Our target is the archaeal 50S ribosomal protein L6, a component of the large ribosomal subunit. The site we are looking at runs across several strands and onto the neighbouring loops.

Here is the target sequence: MSEIVGYTPRASAHSKSTISEHAQEHAHGFSRAVLDKSGKKKGESYEREVSLGSTQASITGGIITFKGPKGEVHRKIDNPLMKVEVQDGKVFLSSKKSTKNEKKIIGTFTSHLKNCVKGVTEGFIYKLKICSGHFPITVTVKGKEFSVKNFLGESYPRTLTLKEGVEVKINGTEITVYGVDLDLVSQTAASFEKLCRITNRDLRVFQDGIYIVEKDGIPIA

And here is our starting design, a helical minibinder of 67 residues: GGPLSPEEAARRYSLELDERFLLRMLARAYRGRREWAAEGNTAEVARTDRMIRKFTAELRAVRAQLQ

Folding the sequences together gives this model.
Amino acid sequence: MSEIVGYTPRASAHSKSTISEHAQEHAHGFSRAVLDKSGKKKGESYEREVSLGSTQASITGGIITFKGPKGEVHRKIDNPLMKVEVQDGKVFLSSKKSTKNEKKIIGTFTSHLKNCVKGVTEGFIYKLKICSGHFPITVTVKGKEFSVKNFLGESYPRTLTLKEGVEVKINGTEITVYGVDLDLVSQTAASFEKLCRITNRDLRVFQDGIYIVEKDGIPIA
Amino acid sequence: GGPLSPEEAARRYSLELDERFLLRMLARAYRGRREWAAEGNTAEVARTDRMIRKFTAELRAVRAQLQ
């Protein structure tokens, strides 16, 4: 959960569930007073929005789908405290309450949706480096099978099955993982690191493995 | 010269990424060497020195291409 900076309140009819006020601003969302029929303050709702730009979004059966030039991605709307709507080139996230719990839930999902928009627009790329010591290793991808042979001299290769929606390329000692779904790209890259986890050896000497060196254009220090 | 072509810029970026990685691996190797030396384990110091020589040669090659 990240701290939120910079916020412009929404000024649309979409605020029917929050009567009278829309000027209370928080980092990436804002709260609105919720009034009862007598006009007395009953509580606060919390709202955030995500701009779609040129991408398209739709909600069917509790699943939001984003479509853009690089493909499409889906996310399940899996928290009943959160209402998600698509309107006027934006996705609106709201809750009936504005407690820390609701802000956390909405903030987390907002970040996921922003990643979906970026993914279908630009794509995500992670880069990894193959590092071997004494035993030269062979890393291959055939179809959906990712394979590491001769790791620490092991006679049996270490393998895993790639999920749909990622593209993996190997060029020398560099591995590139590409896709439109950030969760899938990052999980795939992490699984390559985990596949080469060293056990029963002193890690101070054995630096063999596969290491993430870049996450979405940002080098690891 | 002038600004790098997209292909030249991409190649230079890849080499810089390799340099960063090799420096990271060397730092880990030297840290491990210090620990083995403090324990008096000369065999593992020698093994670690071989790894350091390998990474150092690779780093030198990368840096030569960056010049």

Every structure and outcome here is predicted by computation rather than measured.

All edits are in the binder, and every residue numbered above 100 is the target's. The strands present K129, C131, Y211, V213 and E214, while a loop presents D202, R204, V205 and Q207. Each round edits the best design so far, which we call the reference.

## Round 1: positions 21 and 25

We begin with F to V at position 21 and M to N at position 25, and the design scores far below the reference. In the first helix, F21 lies against K129, C131, Y211 and V213, and M25 also touches Y211. Afterward, the model cannot place the binder reliably, perhaps because too much hydrophobic surface is gone.

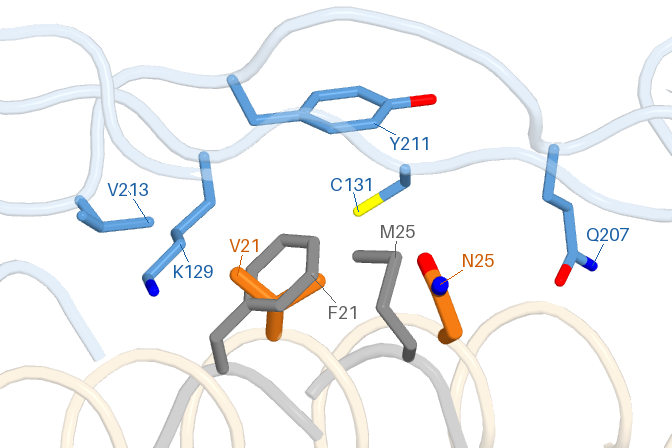
F to V at position 21 and M to N at position 25 near K129, C131 and Y211, with old side chains gray, new ones orange and target residues blue. In every panel, a dashed line is a polar contact in that particular model; a bond that most other predictions lack is treated as absent in the text.

## Round 2: positions 24 and 55

With R to Q at position 24 and F to Y at position 55, binding is far less likely, by the model. R24 hydrogen-bonds to the I212 backbone, and F55, in the second helix, rests on C131. The variant has no dependable binding position, so we cannot tell which change matters.

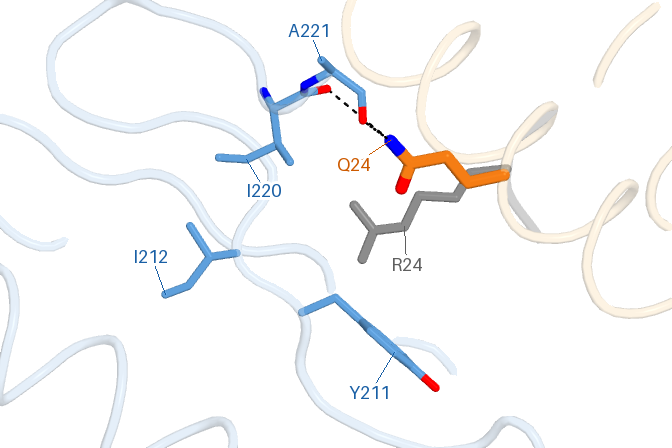
R to Q at position 24, beside Y211, I212, I220 and A221.

## Round 3: positions 21 and 55

Next comes F to Y at both positions 21 and 55, giving what is expected to be a weaker binder. Y21 keeps K129 and V213 but loses C131 and Y211. Y55 trades C131 for a hydrogen bond to Q207, and elsewhere Y13 leaves P219. Hydroxyl groups may suit the nonpolar patch around C131 poorly.

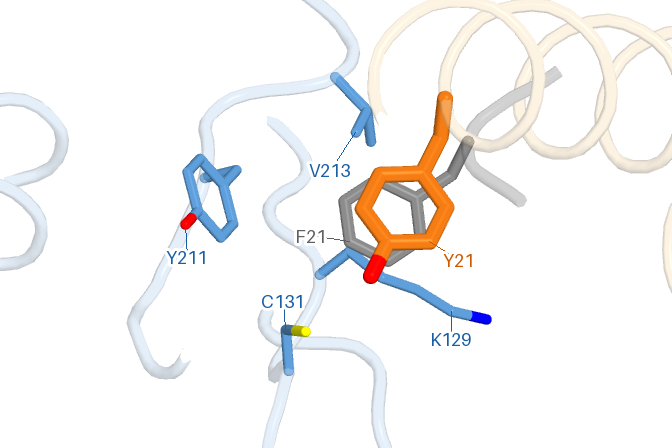
F to Y at position 21, among K129, C131, Y211 and V213.

## Round 4: positions 25 and 44

M to Y at position 25, with E to Q at position 44, scores below the reference. M25 touches Y211 and E44 touches V205, but the edited binder finds no convincing placement. A rigid ring may fit badly where flexible methionine sits, though the edits are not separated.

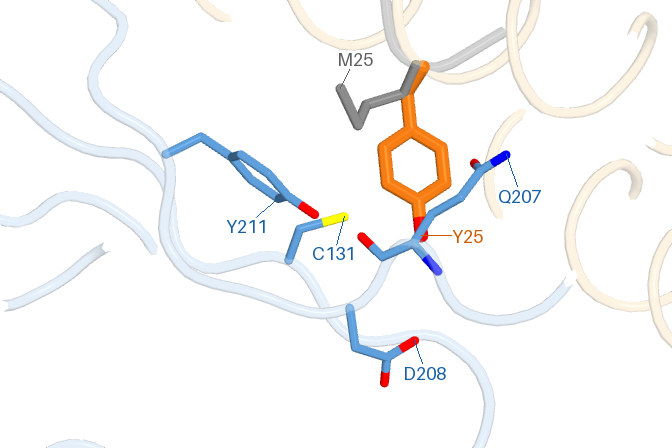
M to Y at position 25, near C131, Q207, D208 and Y211.

## Round 5: positions 21 and 51

Now take F to W at position 21 and M to Y at position 51. The model finds this design less likely to bind. Where M51 only grazes the target, Y51 settles against G133 and Q207 and hydrogen-bonds to D208, and M25 gains Q207. But W21 loses Y211, which may outweigh those additions.

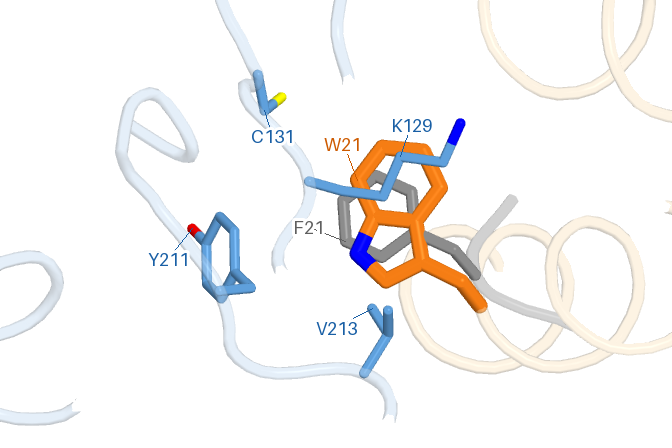
F to W at position 21, with K129, C131, Y211 and V213.

## Round 6: positions 28 and 47

R to N at position 28 and R to I at position 47 yield a weaker predicted binder. R28 lies along Q207 and hydrogen-bonds to Y211, whereas the shorter asparagine hardly reaches Q207. Since I47 retains the contact with V205, lost reach at position 28 is the likelier explanation.

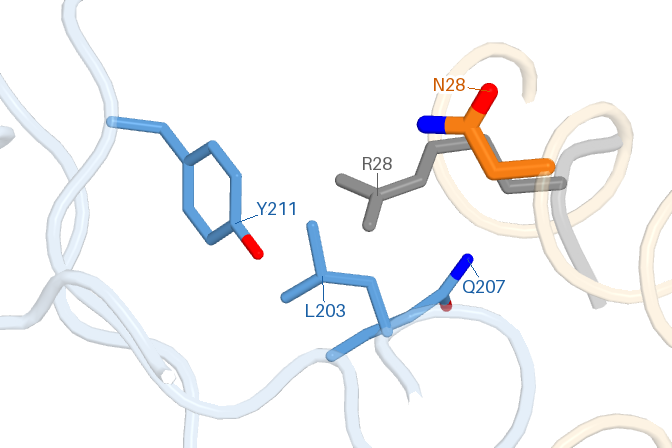
R to N at position 28, near L203, Q207 and Y211.

## Round 7: positions 21 and 36

Pair F to M at position 21 with W to N at position 36, and the design scores below the reference. M21 loses Y211, just as tyrosine and tryptophan do. N36 offers a hydrogen bond to R204 in place of a ring covering D202, R204 and V205. Elsewhere, S14 and M25 gain contacts and R24 loses its bond to I212. The missing aromatic packing is a plausible cause.

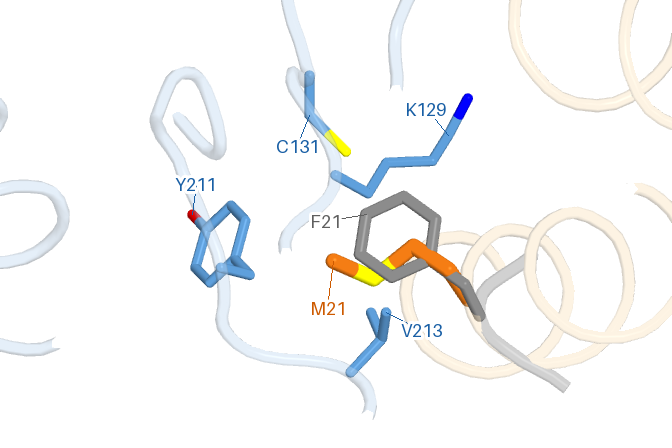
F to M at position 21, beside K129, C131, Y211 and V213.

## Round 8: positions 29 and 36

With A to S at position 29 and W to F at position 36, the design is expected to be a stronger binder. A29 only brushes Q207, while serine's hydroxyl hydrogen-bonds to it. F36 still covers D202, R204 and V205, although E35 stops packing against R204. Either the new bond or the smaller ring could be responsible, and we carry both edits into the new reference.

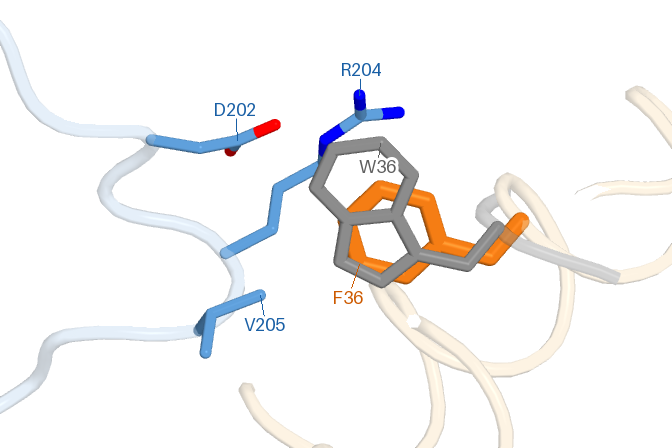
W to F at position 36, alongside D202, R204 and V205.

## Round 9: positions 24 and 39

R to A at position 24 and E to Q at position 39 make binding less likely, by the model. In this reference R24 only skims the target, and A24 makes no lasting contact, while R20 picks up A221. The clearer loss is E39's salt bridge to R204, which neutral glutamine cannot form, so that charge probably matters.

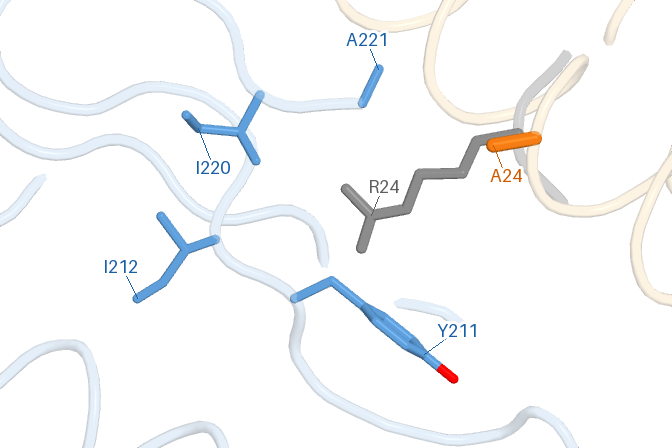
R to A at position 24, near Y211, I212, I220 and A221.

## Round 10: positions 36 and 55

Here we have F to W at position 36 and F to I at position 55, which together score below the reference. W36 meets the same loop residues as F36, but I55 gives up C131. M51 also loses G133, and K54 loses its bond to the S132 backbone. Gains along the loop from R204 to Q207 apparently do not compensate.

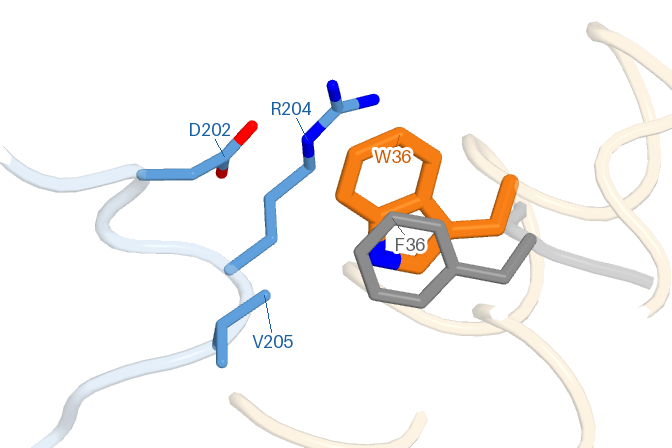
F to W at position 36, with D202, R204 and V205.

## Round 11: positions 13 and 14

Y to R at position 13, with S to Q at position 14, scores about level with the reference, which we keep. Y13's packing and hydrogen bond with E214 become a salt bridge, possibly offset by arginine's closeness to positively charged K127. Q14 leans on E174, where serine makes a hydrogen bond.

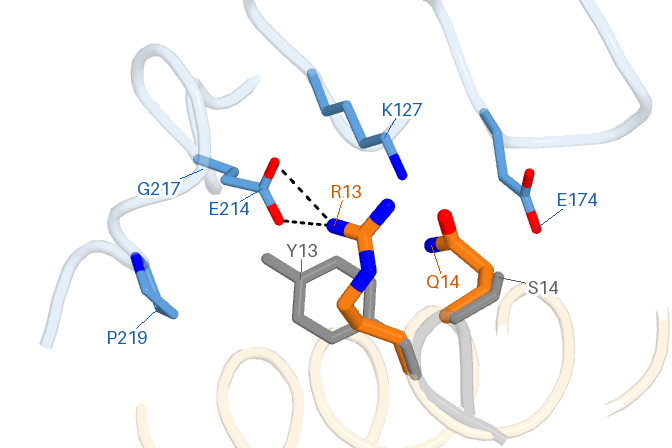
Y to R at position 13 and S to Q at position 14, near K127, E174 and E214.

## Round 12: positions 36 and 66

After F to Y at position 36 and L to M at position 66, we expect a weaker binder. Neither residue at position 66 holds a contact, which points toward position 36. There, a hydrogen bond to D202 replaces packing against it, while E35 regains its packing on R204. That bond may not repay the cost of taking a hydroxyl out of water.

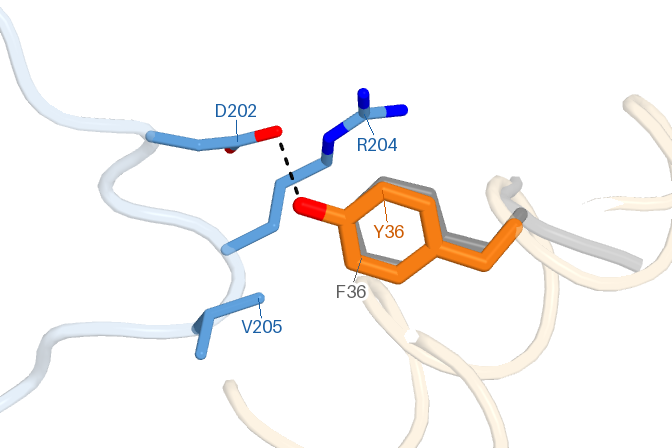
F to Y at position 36, beside D202, R204 and V205.

## Round 13: positions 13 and 36

Combining Y to R at position 13 with F to Y at position 36 leaves the design less likely to bind, by the model. This time R13 holds no stable contact, so Y13's grip on E214 goes unreplaced, and M51 loses G133. Y36 keeps the ring's packing and adds a bond to D202, so its own contacts do not explain the decline.

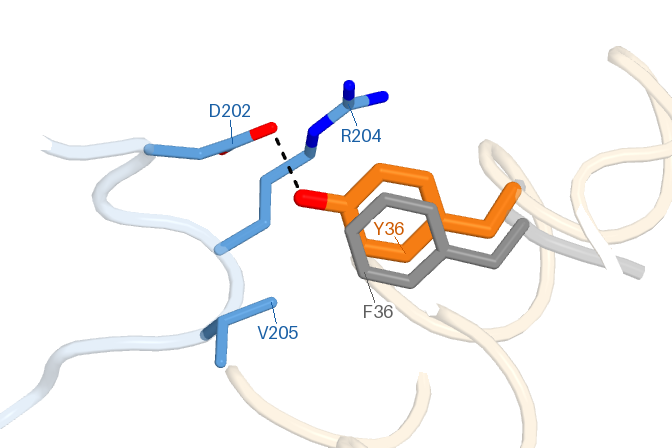
F to Y at position 36, shown with D202, R204 and V205.

## Round 14: positions 25 and 51

Now we make M to Q at position 25 and M to N at position 51, and the design scores above the reference. M25's packing on Q207 and Y211 gives way to a hydrogen bond from Q25's own backbone to Q207. Position 51 leaves G133 to hydrogen-bond with the V205 backbone, and F55 gains Q207. Polar residues seem to suit this loop, though neither edit can take sole credit. Both go forward into the reference.

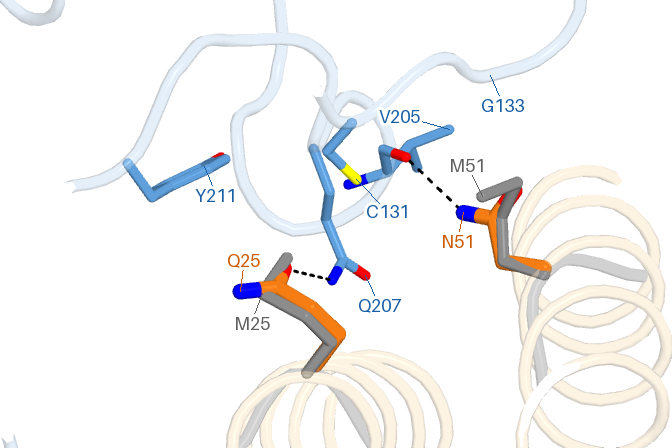
M to Q at position 25 and M to N at position 51, near G133, V205, Q207 and Y211.

## Round 15: positions 25 and 51

Q to Y at position 25 and N to D at position 51 are expected to give a much weaker binder. The reference bonds to Q207 and V205 from these positions, but the variant cannot be docked with confidence. Aspartate lacks asparagine's hydrogen-bond donor and adds a charge, and tyrosine may again be too bulky.

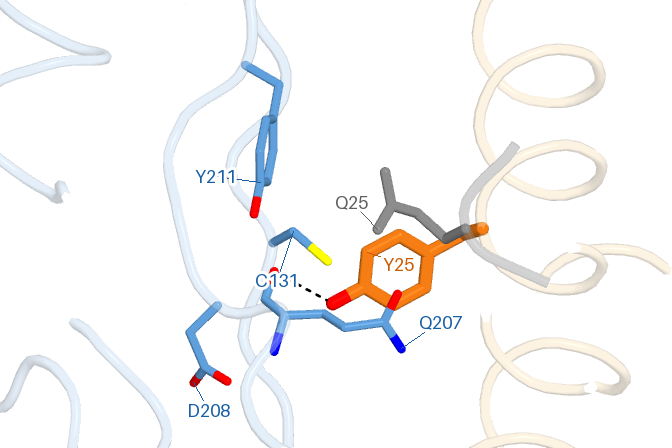
Q to Y at position 25, among C131, Q207, D208 and Y211.

## Round 16: positions 13 and 48

With Y to H at position 13 and T to Y at position 48, the design scores far below the reference. H13 preserves the contacts with E214. Where T48 scarcely meets the loop, Y48 hydrogen-bonds to the backbone of R204 and V205, and R28 gains a bond to the F206 backbone. However, N51 loses its bond to V205. Tyrosine may displace it, although the contacts hardly explain so large a drop.

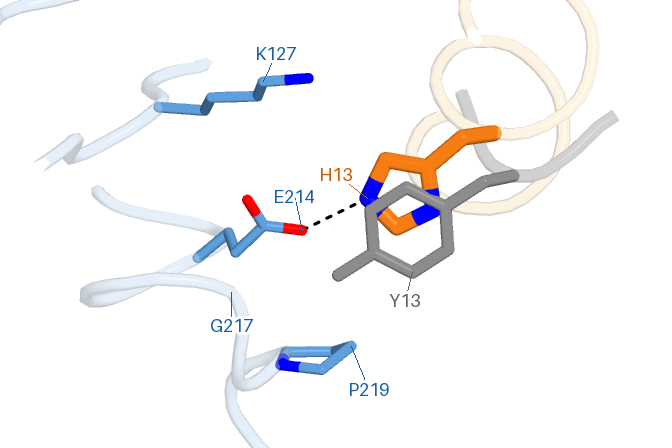
Y to H at position 13, near K127, E214 and P219.

## What this target wants

The best design overall is the reference from round 14, carrying Q25, S29, F36 and N51. It scores far above the start, and its interface is confidently predicted.

Here is its sequence: GGPLSPEEAARRYSLELDERFLLRQLARSYRGRREFAAEGNTAEVARTDRNIRKFTAELRAVRAQLQ

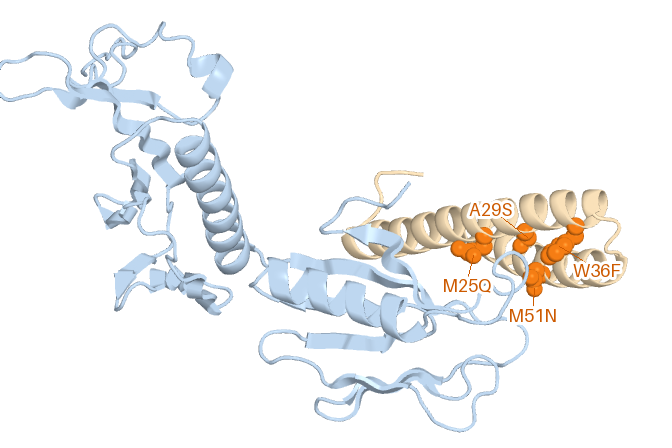
The whole final complex, with the target pale blue, the binder pale orange and side chains that differ from the start as orange spheres.

Because the edits come in pairs, lessons about single positions are inferences. On the strands, the predictions favor phenylalanine at positions 21 and 55, with both touching C131 and F21 reaching Y211. Around them, the modelled interface has Y13 and L17 on E214, and D18 paired with K129.

Along the loop, they favor phenylalanine at position 36, an acidic residue at 39 facing R204, and a long arginine at 28. They also favor neutral polar residues at 25, 29 and 51, with hydrogen bonds to Q207 and the V205 backbone.

The predictions argue against replacing F21 or F55, against tyrosine at 25, 36 or 48, and possibly against a negative charge at 51. Above all, they favor adding hydrogen bonds where the existing aromatic packing and backbone bonds stay intact.